Side chains at the interface of a minibinder and a DUF4296 protein

The target is the DUF4296 domain-containing protein from a Bacteroidales bacterium.

Target sequence: MESKNRLVIVFFVVVTLLFSCNKKQKEIPAEIIQKDSMVNIIVDLHLADAILLNPLTQSKISDISSNRLYKTVLDKYNITRERFNKSIDYYAETPAVLDSIYDKVIEQLSLIESKGYNDSLQIK

Starting binder sequence: SDYKRGARIFRAYTKALETLAREGNLEAIDEVFASFERAMREIFGGLAVGDLFLRMFRPLYERARREVEERR

Predicted structure:
């Protein structure tokens, strides 16, 4: 009788802990861009810069061209520069988190380069 | 590639900020920021990625500076 009560109490505590673990997912403030979206935006910024490196697009005022491509990328996601900057500030509060975002950026860019390399190997 | 080089420089400068903040060396913290800005302009001059790295580094620099100022 009493040993069954201890097992029930232990089982109840374990079940409660499991439910707490599921409920304890970190939520970020609504105005902060999700990490996966940050990765996608930053990848697109790198791809936009690759367009600027084209010799045929040489510009006297490259800073203006860079600002336009930056805005174009953010507009694709319906994100203001202010919201993007706030999101950077938020993730920079824990530098390891910002670093992990950029690790995923590098991973995505490497996959894109690898895909282009494989395509060029198929061309005779 | 330049984006991998930029990321390595960013990480190295972030570690330098942490060390200099622990040492309380405010003048070196300001010099590290100026040096990072020069490096980003040299590698990525006029490119959006250079501006992005600077934008990511600024809050780290400001925090390092603030930590030293609050101790003084």
């Amino acid at each position: 009788m009493e040993s069954k009560n201890r097992l029930v109490i232990v089982f109840f505590v374990v079940v409660t802990l499991l439910f707490s673990c599921n409920k304890k997912q970190k939520e970020i403030p609504a105005e902060i861009i999700q990490k996966d979206s940050m990765v996608n935006i930053i990848v697109d910024l790198h791809l936009a810069d690759a367009i600027l490196l084209n010799p045929l697009t040489q510009s006297k005022i490259s800073d203006i061209s860079s600002n336009r491509l930056y805005k174009t990328v953010l507009d694709k996601y319906n994100i203001t520069r202010e919201r993007f900057n706030k999101s950077i500030d938020y993730y920079a509060e824990t530098p390891a988190v910002l670093d992990s975002i950029y690790d995923k950026v590098i991973e995505q860019l490497s996959l894109i380069e690898s895909k282009g390399y494989n395509d060029s190997l198929q061309i005779k | 590639s330049d984006y991998k080089r930029g990321a390595r420089i960013f990480r190295a400068y972030t570690k330098a900020l942490e060390t200099l903040a622990r040492e309380g060396n405010l003048e070196a913290i300001d010099e590290v920021f100026a040096s990072f800005e020069r490096a980003m302009r040299e590698i990525f001059g006029g490119l959006a990625v250079g501006d992005l790295f600077l934008r990511m580094f600024r809050p780290l620099y400001e925090r390092a500076r603030r930590e030293v100022e609050e101790r003084r």

Every structure and every change in binding described here comes from prediction, not measurement.

Q: Binder R55, in helix 3, hydrogen bonds to target N85, rests against I88 and forms a salt bridge with D89. What does the swap R55T do?

A: Predicted affinity increases, and this becomes the parent sequence, on which further swaps are made. T55 keeps only the I88 contact, but binder D51 now meets target Y70 and pairs with R81, while binder P59 reaches target D89. The shorter side chain may let the helix settle differently.

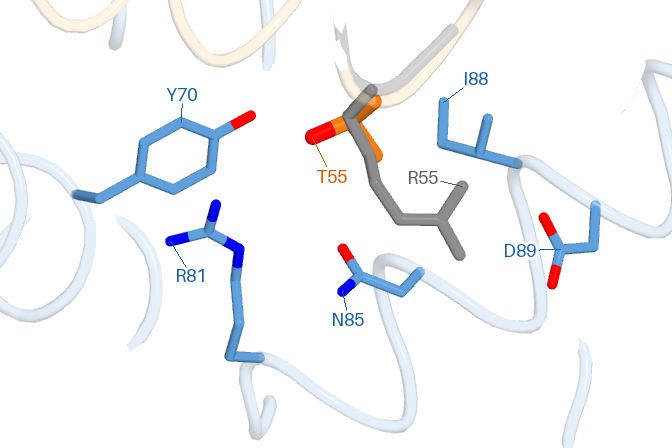
R55T, with the old side chain gray, the new one orange, and target Y70, R81, N85, I88 and D89 blue. Only one of the repeated predictions is pictured each time, with dashes for its possible hydrogen bonds; the text counts only contacts that most of the models share.

Q: In helix 3, binder A48 touches target Y70 and bonds through its backbone to D49. Binder L52 lies against target I42 and F84, and binder M56 against target I88, L98 and Y102. How do A48Q, L52I and M56Q fare together?

A: They bring a large predicted loss, so the parent sequence stays. The binder cannot be placed reliably. Polar glutamines may suit these hydrophobic contacts poorly, though no single swap can be blamed.

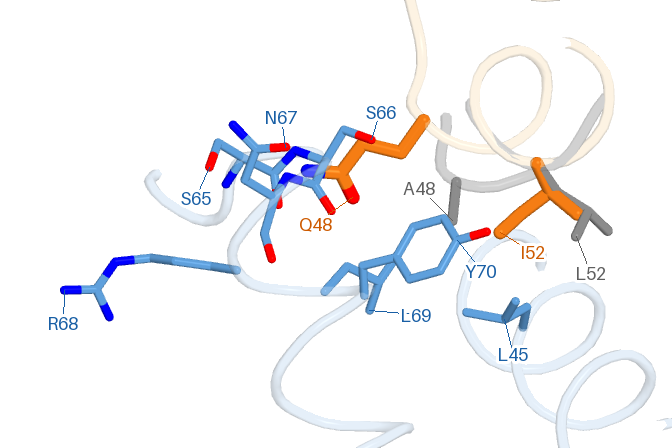
L52I and A48Q, overlaid on the parent's pose, near target L45, S66 and Y70.

Q: Binder R11, in helix 1, forms salt bridges with target D99 and D103, and the backbone of binder loop residue G46 bonds to target S66. What happens with R11Y and G46F, plus L52E at the contact with target I42 and F84?

A: Predicted affinity is far lower, and no dependable arrangement emerges. Lost salt bridges, a strained loop and a buried charge are all plausible causes.

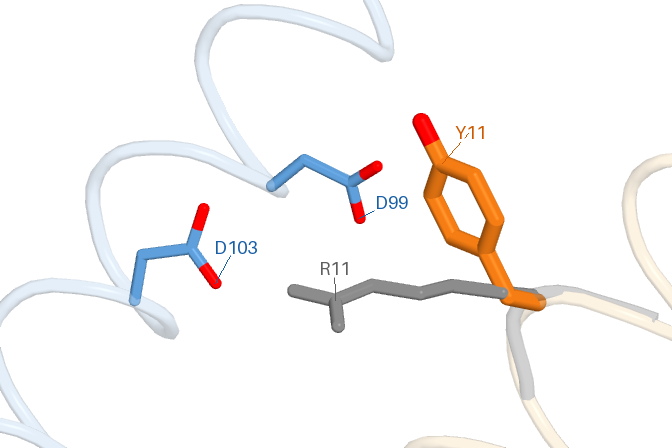
R11Y, overlaid on the parent's pose, beside target D99 and D103.

Q: Suppose R11Y, facing the same acidic pair, comes with A48Y, by target D49 and Y70, and F53S, where a helix 3 ring leans on target Y102. What then?

A: The variant is expected to be a much weaker binder, and its position is uncertain. It gives up a charge and an aromatic contact while adding bulk, any of which could matter.

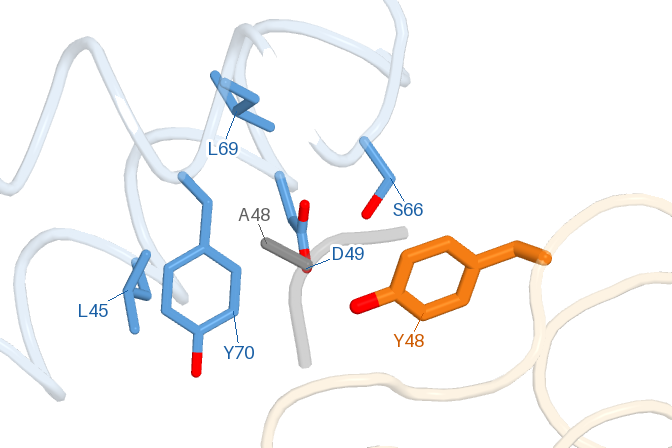
A48Y, overlaid on the parent's pose, among target L45, D49 and Y70.

Q: In helix 1, binder Y3 touches target H46, I106 and L109, and binder A7 touches target Y102. In helix 3, binder D51 meets target Y70 and R81. What follows from Y3F, A7S and D51N?

A: The set is predicted to be severely damaging, leaving the complex poorly defined. Each swap roughly preserves size but alters polarity, and losing the charge that pairs with target R81 may contribute.

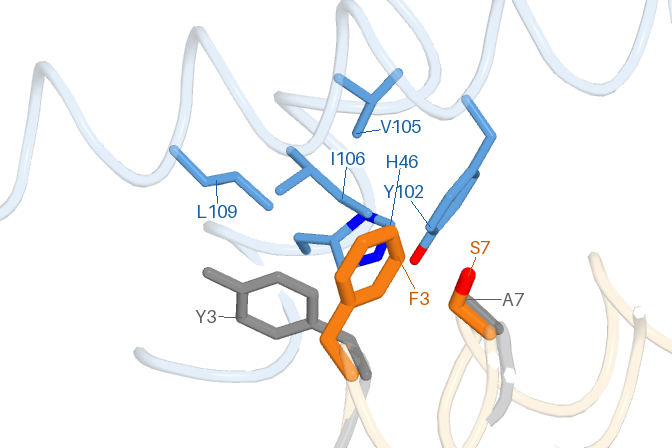
Y3F and A7S, overlaid on the parent's pose, near target H46, Y102, I106 and L109.

Q: Binder K4, in helix 1, just grazes target I106 and S110. What is the effect of K4E?

A: Predicted affinity decreases. E4 still brushes target S110, and binder Y3 loses its contact with target I106. These small shifts explain little, though the new acid might be repelled by target E113, a helical turn from S110.

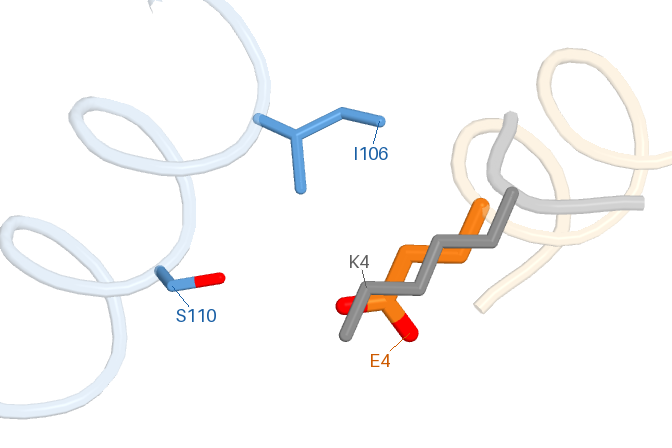
K4E beside target I106 and S110.

Q: Binder L47, in the loop before helix 3, nestles against target D49, L52 and L53. How does L47K turn out?

A: It is a large predicted loss, with no trustworthy placement of the binder. Although lysine could in principle pair with D49, the two target leucines probably call for a hydrophobic partner.

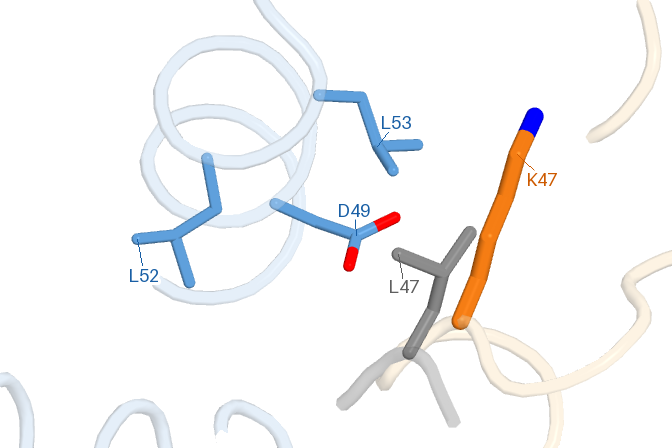
L47K with target D49, L52 and L53.

Q: Binder M56 sits among target I88, L98 and Y102. What comes of M56W?

A: Predicted affinity decreases sharply, and the binding geometry becomes unclear. Both side chains are hydrophobic, so shape is the likely issue: a rigid double ring may not fit where flexible methionine does.

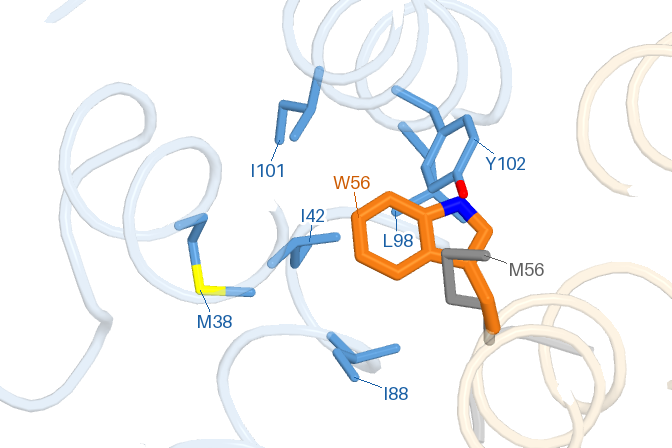
M56W among target I42, I88, L98 and Y102.

Q: Binder A48, at the start of helix 3, has its contact with target Y70 and its backbone bond to D49. Where does A48I lead?

A: This step is predicted to be advantageous, and I48 joins T55 in the parent sequence. It keeps the backbone bond and reaches target L45, D49, L52, S66, L69 and Y70. Covering this largely hydrophobic patch seems to outweigh the packing lost between binder Y3 and target I106, and between binder R11 and target D99.

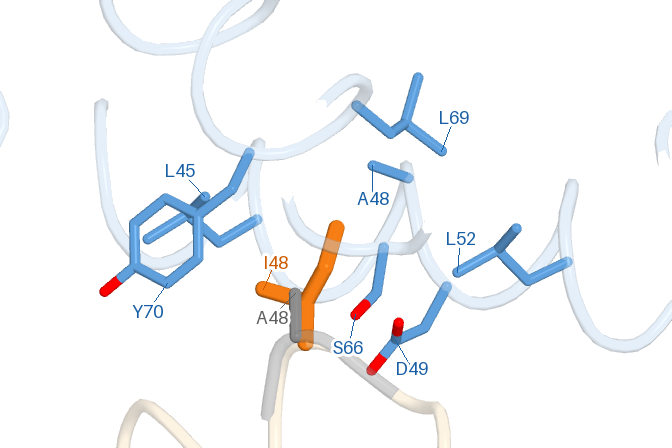
A48I among target L45, D49, L52, S66, L69 and Y70.

Q: Binder Y3 now touches target H46 and L109 and hydrogen bonds to E113. Binder I48 covers its patch, and binder L60, farther along helix 3, meets target A92 and P95. What about Y3I, I48L and L60E?

A: Predicted affinity is much lower, and the new contacts cannot be trusted. Removing the tyrosine or setting a charge against a nonpolar surface could be responsible; the part played by I48L is unknown.

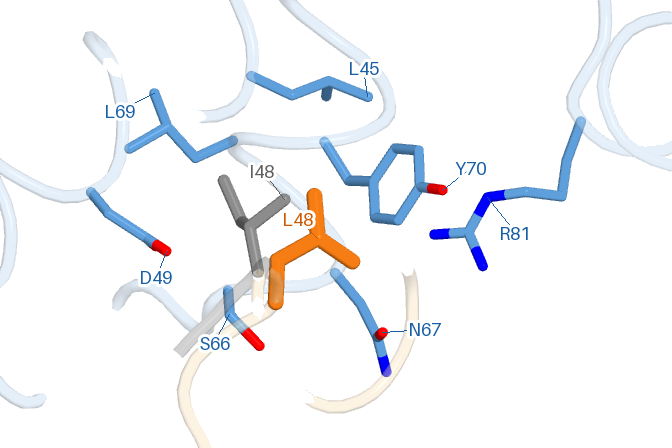
I48L, overlaid on the parent's pose, near target L45, D49 and Y70.

Q: Binder K4 skims target S110 and E113. In helix 3, binder V49 touches target H46 and bonds through its backbone to D49, while binder R63 rests on target P95. How do K4Q, V49F and R63Y fare?

A: A far weaker binder is expected, with no settled position on the target. Phenylalanine may crowd target H46 and D49, but this step does not separate the three swaps.

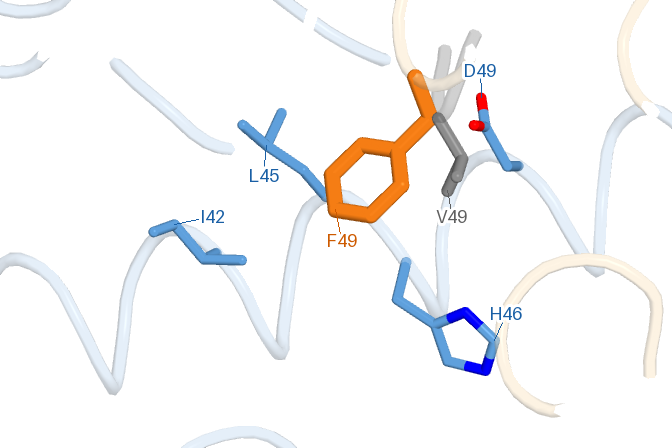
V49F with target I42, L45, H46 and D49.

Q: Back in the loop, where binder L47 meets target D49, L52 and L53, what does L47H do?

A: It is predicted to be highly damaging. The binder adopts a different pose, in which H47 only grazes the target's own L47. Taken with the lysine result, this suggests that a nonpolar side chain here helps to position the binder.

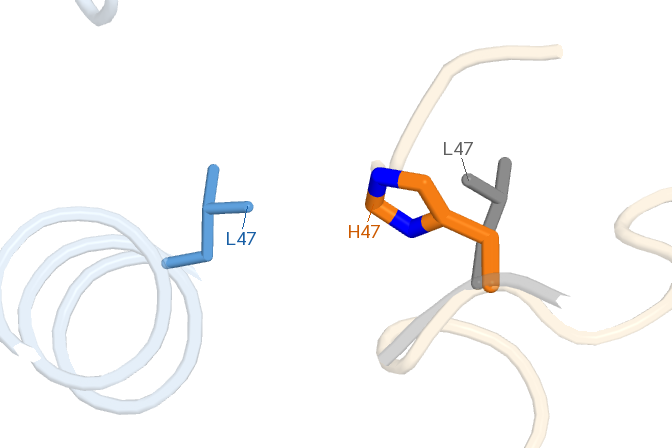
L47H near target L47, with the old binder overlaid on the new pose.

Q: Take again binder Y3, by target H46, L109 and E113, binder I48, on the patch around target Y70, and binder L60, by target A92 and P95. What results from Y3V, I48V and L60K?

A: The predicted loss is large, and no convincing complex forms. Both sets tried at these positions remove the tyrosine and put a charge at position 60, so they may share a cause.

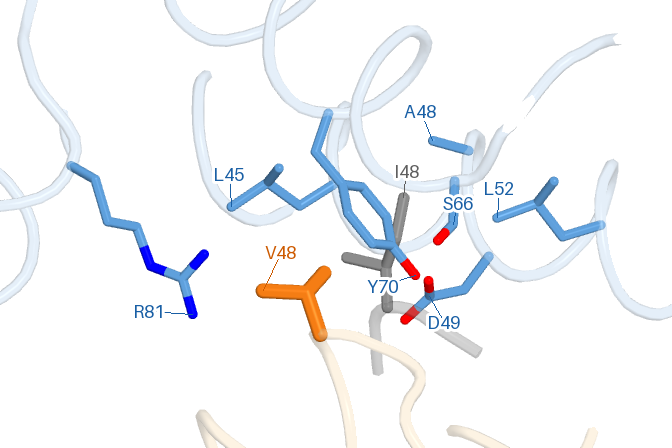
I48V among target L45, D49, L52, S66 and Y70.

Q: Binder L52 presses against target I42 and F84. What happens with L52K alone?

A: Predicted affinity decreases steeply, and the binder's placement is unresolved. Burying a charge against these hydrophobic residues is probably costly, which also fits the earlier set containing L52E.

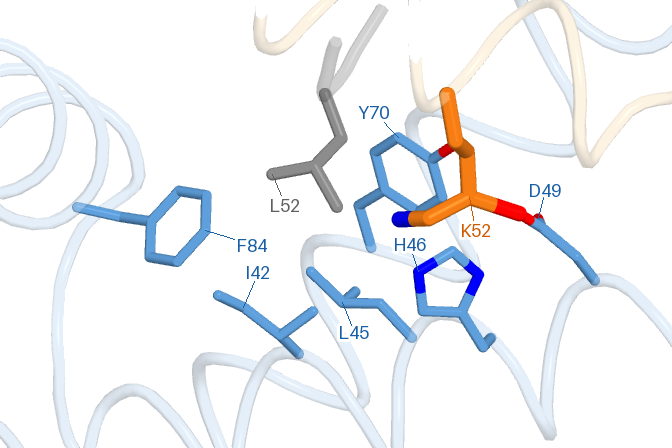
L52K among target I42, L45, H46 and F84.

Q: Binder E18, in helix 1, makes no lasting contact with the target. What does E18D bring?

A: The swap is predicted to be tolerated, with essentially no change, and is not carried forward. D18 also lacks a steady partner, which likely explains the result. Binder R63 picks up contacts with target E93, to no evident benefit.

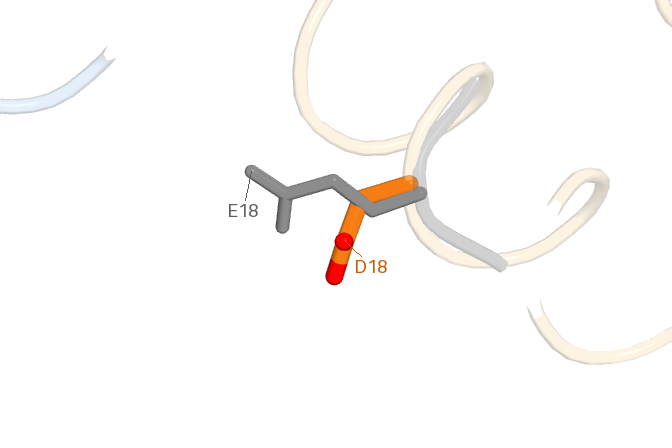
E18D, with no target residue near enough to be drawn.

Q: Binder I48 spans the patch around target Y70, binder V49 lies by target H46 and D49, and binder P59, within helix 3, touches target D89 and A92. How do I48P, V49S and P59A turn out?

A: They give a predicted gain, and all three enter the parent sequence. P48 rests on target A48 and L52, giving up its backbone bond to D49. S49 keeps its own backbone bond and adds hydrogen bonds to target H46 and D49, and A59 meets target I88 and D89. Binder L52 and F53 also reach target H46, and binder R11 bonds to the backbone of target D99. Proline generally suits a helix's start better than its middle, and serine suits polar neighbors, but the credit cannot be divided.

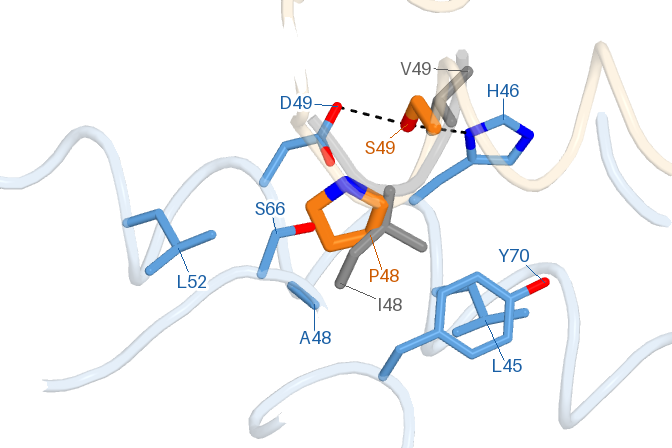
I48P and V49S with target H46, A48, D49 and L52.

Q: Binder A7 touches target Y102, binder A59 touches target I88 and D89, and binder L60 touches target A92, P95 and L98. What follows from A7G, A59E and L60P?

A: The combination is predicted to be very damaging, with no reliable pose. Glycine and proline may destabilize their helices, and glutamate could repel target D89.

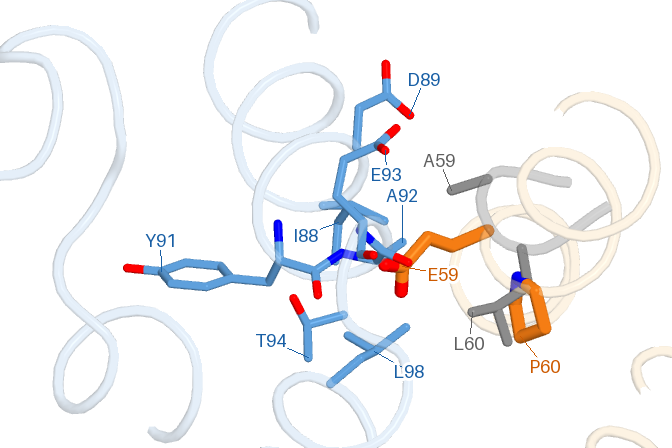
L60P and A59E, overlaid on the parent's pose, near target I88, D89, A92 and L98.

Q: Binder S49 hydrogen bonds to target H46 and D49, and its backbone also bonds to D49. What is the effect of S49P?

A: Predicted affinity is far lower. P49 merely rests against target D49. Binder G46 loses its bond to target S66, binder R11 its bond to the target D99 backbone, and binder Y3 its contact with target H46. New contacts from binder Y3 and A7 to target L109 and I106 do not compensate. The likely reason is that proline has neither a hydroxyl nor a backbone NH to donate.

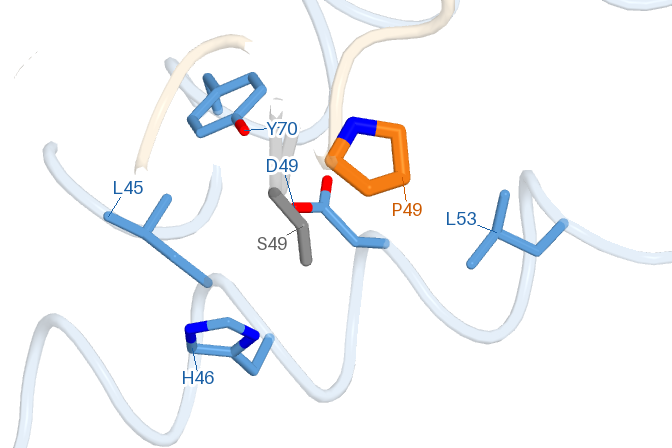
S49P with target L45, H46, D49, L53 and Y70.

Q: Binder R11 pairs with target D99 and D103, binder L52 sits among target I42, L45, H46 and F84, and binder T55 touches target I88. What comes of R11E, L52R and T55A?

A: The result is a large predicted loss, and the contacts are left undetermined. An acid facing two acids and an arginine in a hydrophobic site are both likely liabilities.

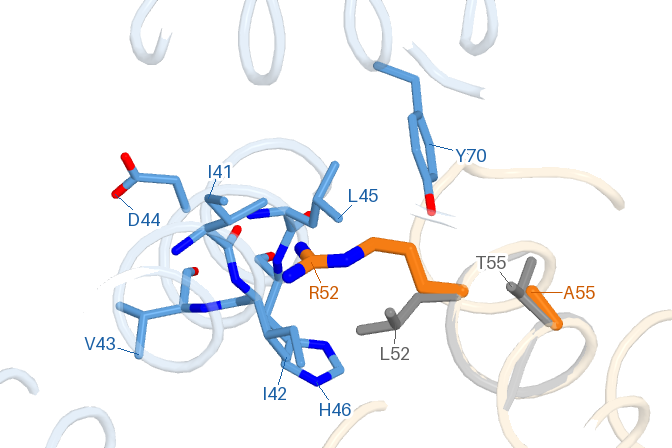
L52R and T55A, overlaid on the parent's pose, near target I42, L45, H46 and Y70.

The best design overall carries A48P, V49S, R55T and P59A, and its predicted affinity is far higher than that of the start.

Final binder sequence: SDYKRGARIFRAYTKALETLAREGNLEAIDEVFASFERAMREIFGGLPSGDLFLTMFRALYERARREVEERR

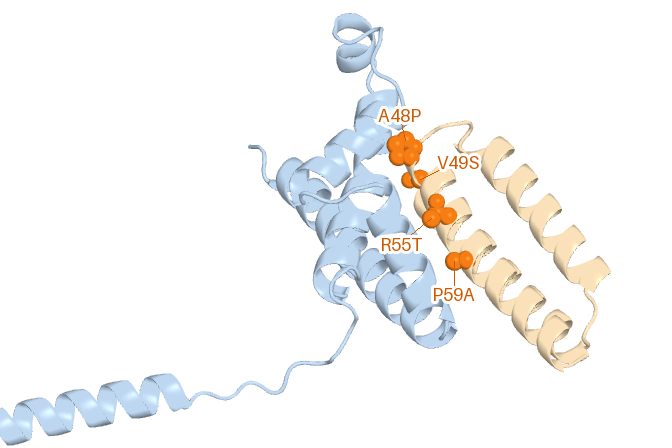
The final complex, with the target pale blue, the binder pale orange and the side chains that differ from the start as orange spheres.

The predictions favor a hydrophobic center of well-fitted side chains: binder L47 against target L52 and L53, binder L52 against target I42 and F84, and binder M56 among target I88, L98 and Y102. Single swaps support all three. Binder Y3, A7, F53 and L60 extend this surface, although they are only ever changed in combinations.

At the start of helix 3, the predictions favor a nonpolar residue at binder position 48 and a backbone NH at 49 for target D49, with the best result from P48 and S49 alongside A59. Threonine is preferred to arginine at 55. Around the center, the modelled interface matches charges, with binder R11 facing target D99 and D103, binder D51 facing target R81, and binder K4 facing target E113.

The predictions argue against lysine or histidine at binder position 47, a charge at 52, tryptophan at 56, proline at 49 and, less strongly, glutamate at 4.